Designing a nanobody against a WD40 repeat domain-containing protein

The target is a WD40 repeat domain-containing protein from Hyphomicrobiales.

Target sequence: MIRDVSFPARPVSIRWSSDGTWLACGLETGGLALVSMADGHADIVAGFPSSVRTVCWSEPANALFAPGAFRIAGWSMTAPPVGGETSGALETGRAGLVLVETVAAHPEKKLIAAGYANGRITIAQIGARDEHLVRPLGSAVTALAWSGDGRHLAVGAVGGTAAIVTFPAQMFK

Starting nanobody, numbered sequentially rather than by an antibody scheme: QVQLQESGGGLVQAGGSLRLSCAASGNTFSIDVMGWYRQAPGKEREFVAAILRSGYSDYADSVKGRFTISRDNAKNTVYLQMNSLKPEDTAVYYCASGVKEYWGQGTQVTVSS

A model of the two together, with the target as the first chain:
């Protein structure tokens, strides 16, 4: 069976929740579409001044994260951001004047990596404001990916810089 | 290549209002985001408010509903209207821009009880 879902703008990122019950779509002009597979209804989460070019799911935290704002935008899926619900919003990392361009959820820990328009890369514990500066780059961070074992973070930037950062296991305790 | 100049700070009684201004000069074409941080003695610098050229704005939870950020794109000037001021709003307020992190010199706001 084919389902059609209409969005108010071009989708530029798409990710299934790990159990397949939700679909998250980042929109080019800002915004995040969250589609429930139970009824096919799409809710639009507003508040994104810039393109939501990545989305990620944290299975350990049962949470959804997105860039495209002045902070790491995140929500606990025990209170999904649908129908005007706001109680699930997660304060992760710090707000500031630099847009978050990309996010990546750690595969095993309650951690988010964030890459910024000015080249900063941070790791924050989900739900906490404290953040660890990993490595500044000279240009906007466009790609972040954790290795499957969570020991390595791959990083890419607009200027073509790519790097791999390896973390000691105790750093995340 | 961008200079930011704050004005409008001063001493005010609790419950009062102040309006801060930040004028940008130089090569302002590349500045899309402007806003305010503040730093109280003994505390880390914290985000207060941001505004895009488009008019989109965002605020720290501690000031939402009391502070309003606005901008005049023709004058390259950003304003922070601070109402219902509290002693805990006492800080040096810095105007800043986003990606290149240009900073003003800071303006003192003191709220007396």

Every structure and binding effect described here is a computed prediction, and none has been measured.

1. Set against the baseline, which for now is the starting nanobody, Leu52Gln is predicted to bind far worse. Leu52 sits in the binder's CDR2 and rests against the rings of the target's Pro49 and Phe70. Glutamine brings a polar amide to this greasy surface, where neither ring offers a good hydrogen-bonding partner. The mutant has no reliably modelled pose, so the loss of hydrophobic packing is an inference.

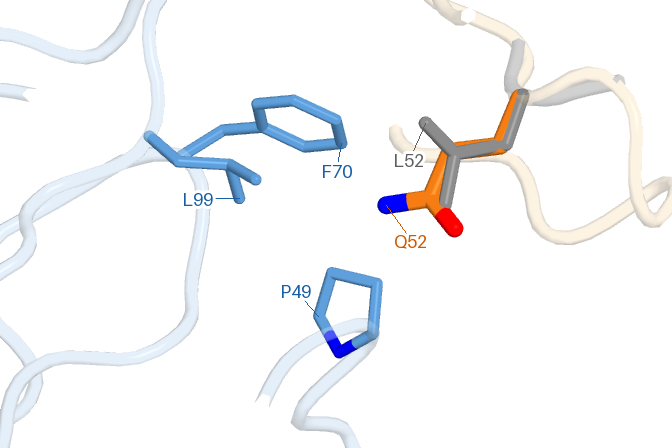
Leu52Gln is laid onto the baseline pose, with the old side chain in gray, the new one in orange and target residues Pro49, Phe70 and Leu99 in blue. Dashes in these pictures mark polar contacts in a single prediction; some don't hold up in repeat predictions, and the text doesn't count them.

2. Val99Leu likely makes the nanobody a looser binder than the baseline. Val99, in CDR3, only grazes the target's Ala117 and Asn118, and the leucine mutant cannot be placed with confidence. A longer hydrophobic side chain may simply find nothing useful to do beside a polar asparagine.

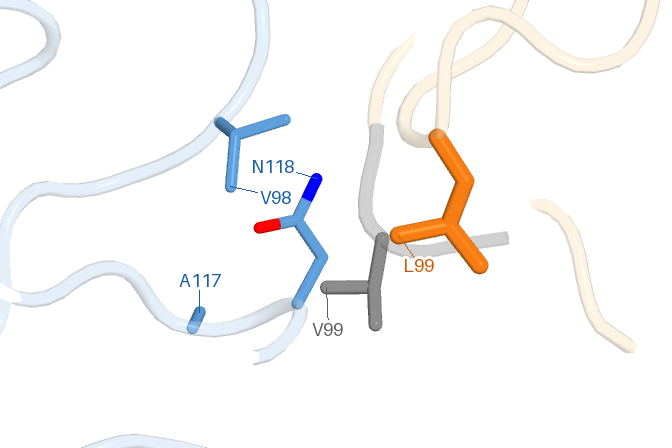
Val99Leu is shown with target residues Val98, Ala117 and Asn118.

3. With Gly35Val, predicted affinity falls far below the baseline. Gly35 lies at the end of CDR1 and just brushes the target's Leu97, a residue that the binder surrounds with Val33, Tyr37 and Phe47. No dependable pose emerges for the mutant, but a branched side chain here plausibly takes up room that Leu97 needs.

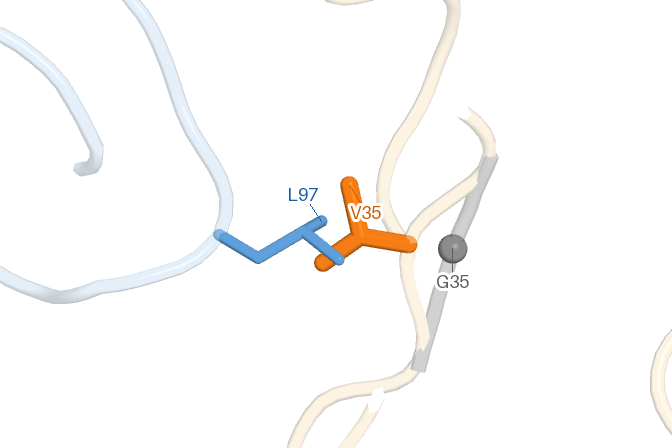
Gly35Val is overlaid on the baseline pose beside the target's Leu97.

4. What Leu52Gly does, basically, is cut predicted binding sharply relative to the baseline. The swap deletes the CDR2 side chain that lies against the target's Pro49 and Phe70, and the binding mode becomes uncertain. Glycine may also loosen the loop, but taken with the glutamine result, the simplest reading is that this position needs nonpolar bulk.

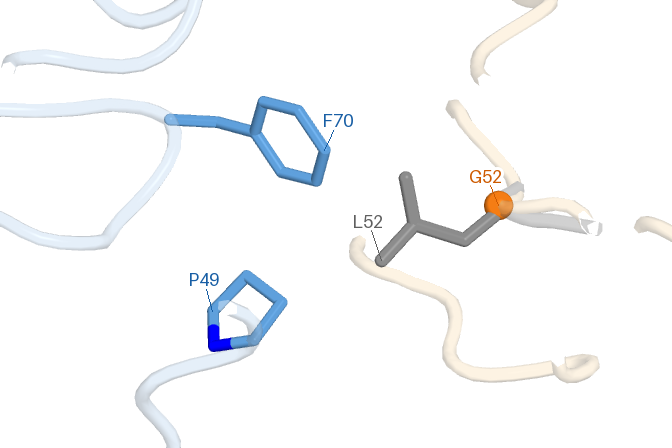
Leu52Gly is placed on the baseline pose with target residues Pro49 and Phe70.

5. The Gly98Leu mutant is expected to hold the target far less tightly than the baseline does. The binder's Gly98, in CDR3, makes only glancing contact with the target's Leu97 and Val98. Those neighbours suit leucine chemically, yet the mutant has no trustworthy pose. There may be no room for a side chain, or the loop may depend on a backbone shape that glycine adopts most easily.

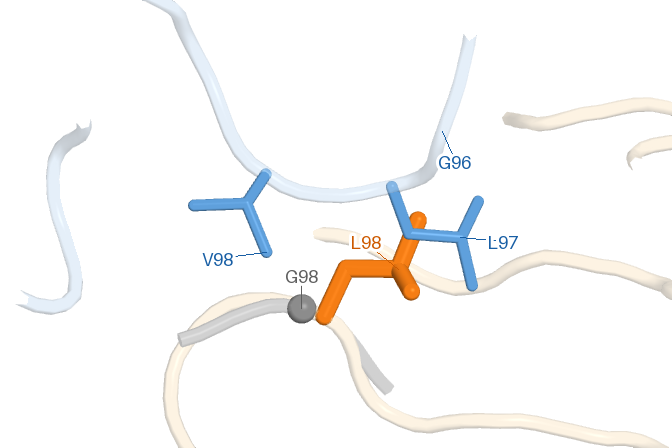
Gly98Leu is superimposed on the baseline pose near target residues Gly96, Leu97 and Val98.

6. Compared with the baseline, Gly35Leu comes out far worse in the prediction. The light touch of this CDR1 glycine on the target's Leu97 gives way to a complex that cannot be modelled with confidence. Leucine branches farther from the backbone than valine does, but it also fails, which suggests that the trouble is added volume more than a particular shape.

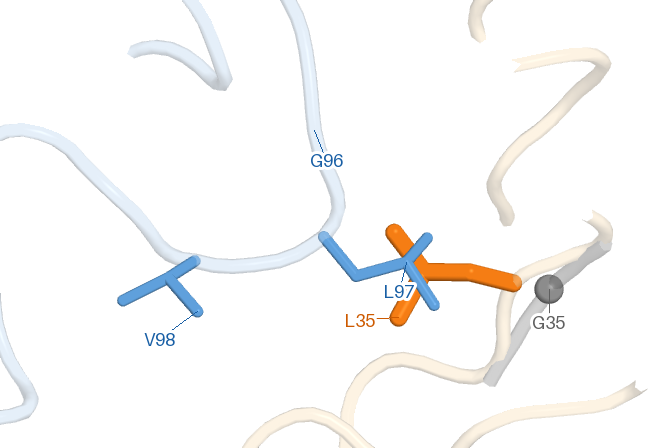
Gly35Leu is laid onto the baseline pose with target residues Gly96, Leu97 and Val98.

7. Asp58Pro likely gives a much looser binder than the baseline. Asp58, in CDR2, forms a salt bridge with the target's Arg71, which also hydrogen-bonds to the backbone of the binder's Tyr59. Proline has no charge to offer the arginine, and its ring could distort that stretch of backbone. With the mutant's pose unresolved, these two possible costs cannot be separated.

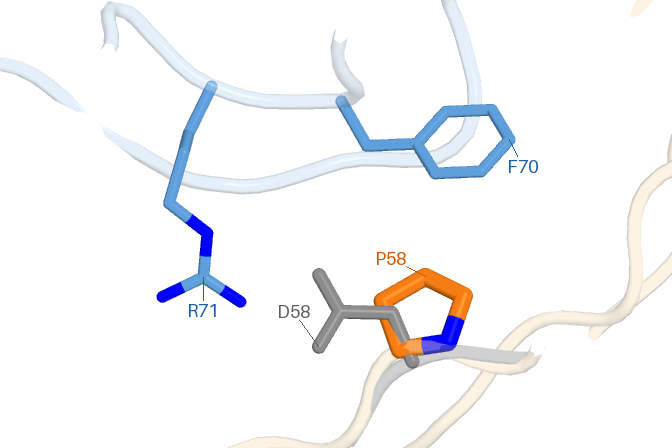
Asp58Pro is overlaid on the baseline pose next to target residues Phe70 and Arg71.

8. For Val33Trp, computed affinity is greatly diminished from the baseline. Val33, in CDR1, nestles against both Phe70 and Leu97 of the target, linking two hydrophobic parts of the site. Tryptophan is also hydrophobic, but the mutant finds no convincing pose. Its large, rigid ring is probably too much for a space that valine fits.

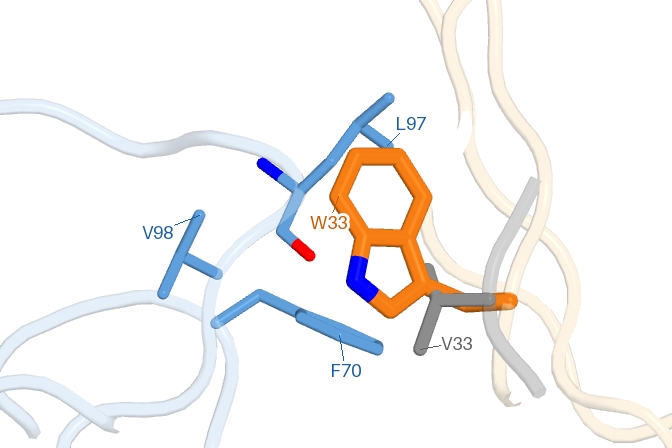
Val33Trp is placed on the baseline pose among target residues Phe70, Leu97 and Val98.

9. The effect of Gly35Ser is a steep drop in predicted binding from the baseline. Again the CDR1 glycine that skims the target's Leu97 is replaced, and again no reliable pose results. Since a small polar residue fails alongside valine and leucine, glycine itself seems to matter, either for the space it leaves or for the local structure it permits.

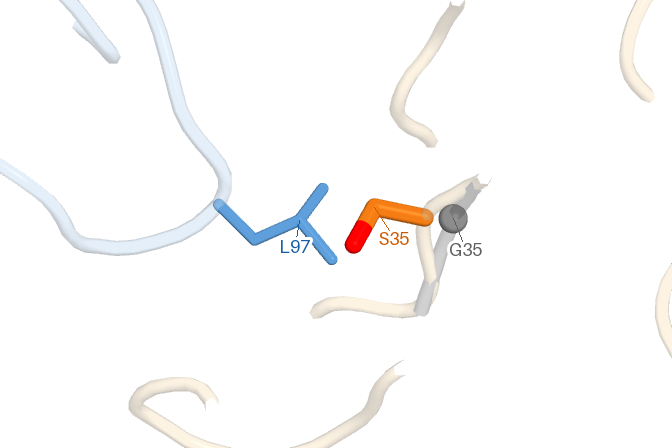
Gly35Ser is superimposed on the baseline pose by the target's Leu97.

10. The Met34Leu mutant is predicted to bind the target far more tightly than the baseline. Methionine and leucine alike make only marginal contact with the target's Leu97 from this CDR1 position, and the hydrogen bond from the binder's Glu101 to the target's Asn118 is lost, so the contacts do not explain the gain. This residue usually points into a nanobody's core, where leucine might subtly adjust how its neighbours Val33 and Gly35 are presented. Met34Leu is carried forward, and this mutant becomes the baseline.

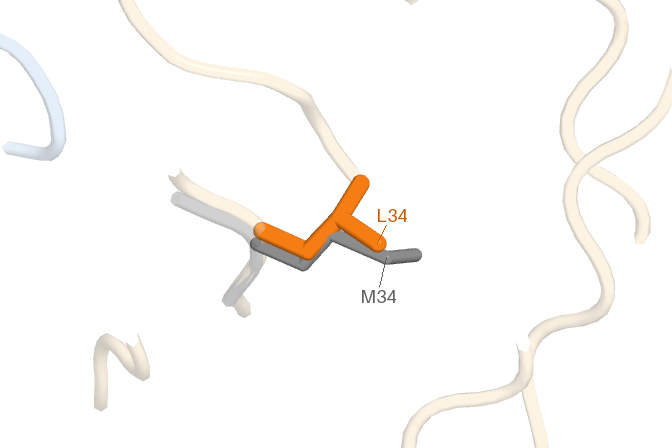
Met34Leu is shown in close-up, with no target residue near enough to be drawn.

11. Against the new baseline, Tyr56Glu is predicted to be far worse. Tyr56, in CDR2, hydrogen-bonds to the backbone of the target's Gly47 and lies against Gly47, Pro49 and Phe70. The glutamate mutant cannot be positioned reliably. A flexible, charged side chain is presumably a poor substitute for a broad aromatic face on this largely nonpolar patch.

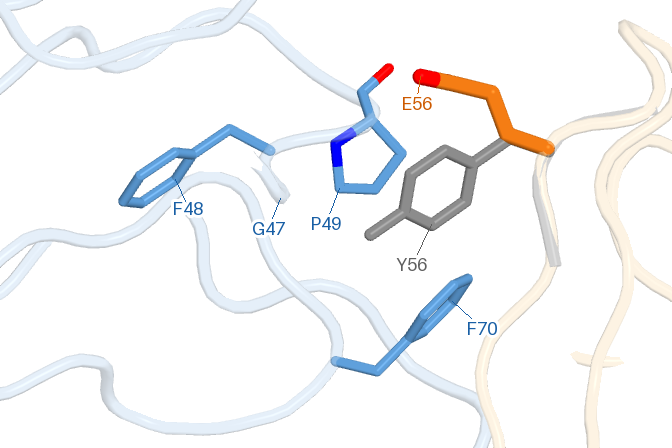
Tyr56Glu is laid onto the baseline pose with target residues Gly47, Phe48, Pro49 and Phe70.

12. Tyr56Ser likely leaves the nanobody a much weaker binder than the baseline. Serine keeps a hydroxyl at this CDR2 position, but it is probably too short to reproduce tyrosine's hydrogen bond to the target's Gly47, and it has no ring to cover Pro49 and Phe70. The pose is too uncertain to show what serine actually touches, but a hydroxyl alone appears insufficient.

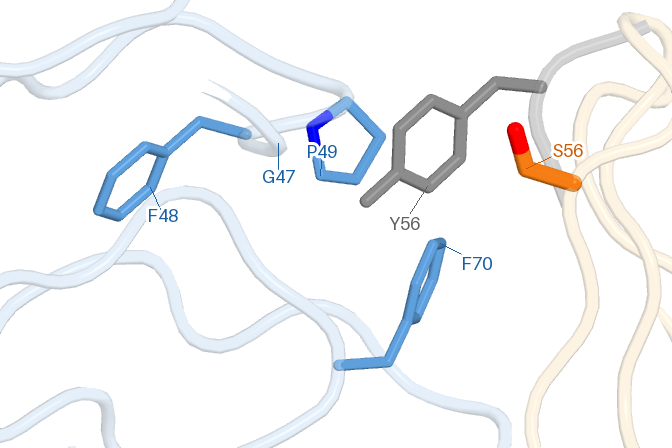
Tyr56Ser appears with target residues Gly47, Phe48, Pro49 and Phe70.

13. With Tyr56His, modelled affinity is far lower than the baseline's. Here the new contacts can be read: histidine still leans on the target's Pro49, but loses the hydrogen bond to Gly47 and the packing against Gly47 and Phe70. The binder's Asp58 picks up contact with Phe70, which evidently does not compensate. All three swaps at position 56 suggest that the site favors tyrosine's combination of ring size and hydrogen-bonding reach.

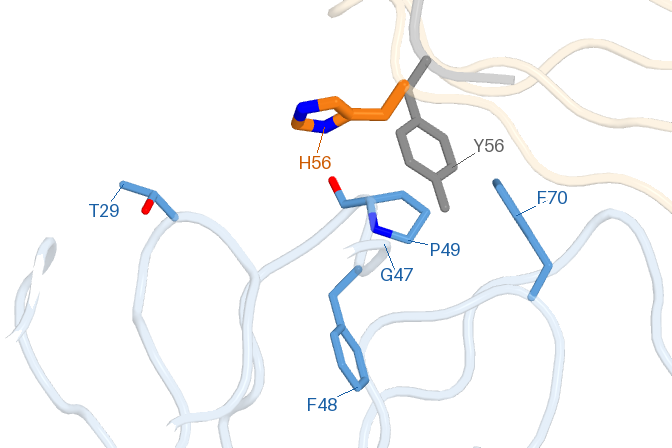
Tyr56His is shown with target residues Thr29, Gly47, Phe48, Pro49 and Phe70.

14. What Asp58Phe does is greatly reduce predicted binding relative to the baseline. The new CDR2 ring does settle against the target's Phe70, but the salt bridge to Arg71 is gone. The binder also loses the Tyr59 backbone hydrogen bond to Arg71 and the contact between Leu52 and the target's Pro49. Both proline and phenylalanine remove the negative charge, so the pairing with Arg71 looks important, perhaps for keeping the rest of CDR2 in register.

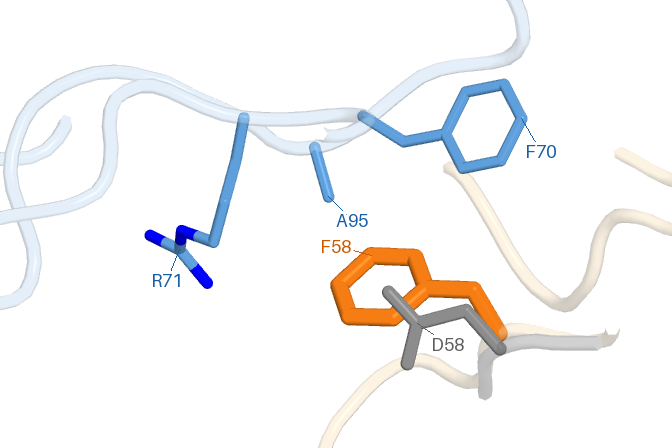
Asp58Phe is drawn with target residues Phe70, Arg71 and Ala95.

15. The complex with the Glu101Leu mutant is expected to be much weaker than the baseline complex. Glu101, in CDR3, has had no stable contact with the target since Met34Leu came in, and the mutant gives no dependable pose, so the contacts leave this result unexplained. Glutamate may support the loop's conformation or suit an exposed position better than leucine does.

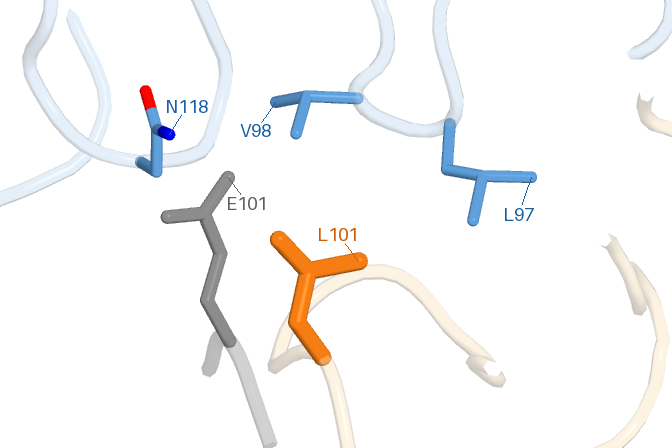
Glu101Leu appears with target residues Leu97, Val98 and Asn118.

16. Set against the baseline, Val99Asp is predicted to bind far better. In the Met34Leu background, Val99 of CDR3 presses against the target's Ala117 and Asn118, whereas aspartate makes no lasting contact with the target. The gains appear elsewhere: the binder's Val33 now reaches the target's Leu99, Tyr56 meets the target's Ala69, and Asp58 rests against the target's Phe70. Releasing the CDR3 contact may let the nanobody seat more closely on the main patch. That would fit the loss with leucine at this position, although leucine was tried before Met34Leu. Val99Asp is kept.

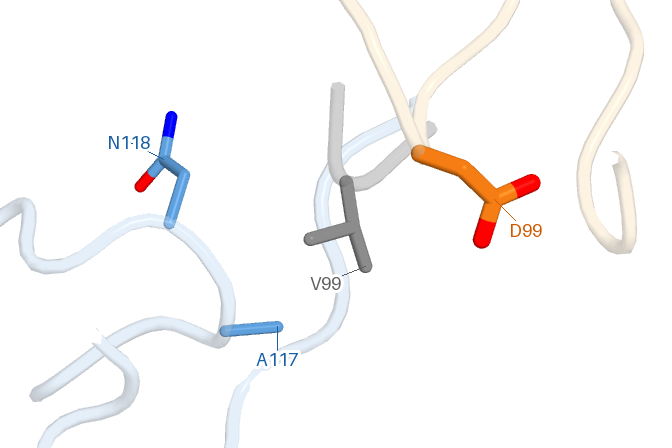
Val99Asp is shown with target residues Ala117 and Asn118.

The best design overall is Met34Leu + Val99Asp, which is predicted to bind far better than the starting nanobody and has a confidently modelled interface.

Final sequence: QVQLQESGGGLVQAGGSLRLSCAASGNTFSIDVLGWYRQAPGKEREFVAAILRSGYSDYADSVKGRFTISRDNAKNTVYLQMNSLKPEDTAVYYCASGDKEYWGQGTQVTVSS

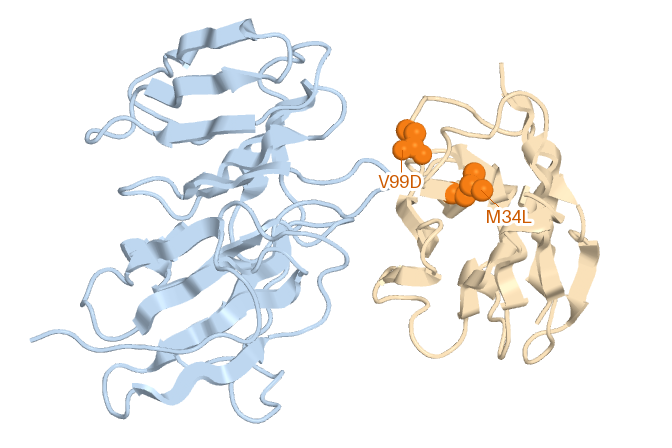
The whole final complex is shown with the target in pale blue, the binder in pale orange and the side chains changed by Met34Leu + Val99Asp as orange spheres.

The predictions favor a binder that fits closely around two hydrophobic features in the target's loops. The first is Pro49 and Phe70, where the binder's Ala50 touches Phe70 while Leu52 and Tyr56 cover both. Position 52 appears to need nonpolar bulk, and position 56 a tyrosine that can also reach the backbone of the target's Gly47. The second is the target's Leu97, held by the binder's Val33, Tyr37 and Phe47, with Tyr37 hydrogen-bonding to its backbone. Here the predictions favor a compact hydrophobic residue at binder position 33 and glycine at 35 and 98.

Charged pairs complete the modelled interface. Aspartate is favored at binder position 58, where it shares the target's Arg71 with the backbone of Tyr59, and the framework residue Glu44 pairs with the target's Arg94. Binder positions 37, 44, 47, 50 and 59 were never varied, so their roles rest on modelled contacts alone.

Both predicted gains come from residues that end up with little or no direct contact: leucine at 34 and aspartate at 99. Glutamate at 101 is likewise preferred to leucine without having a steady partner. The predictions argue against adding bulk around the target's Leu97, shrinking the side chains over Pro49 and Phe70 or making them more polar, giving up the salt bridge to Arg71, and putting leucine at CDR3 positions 98, 99 or 101.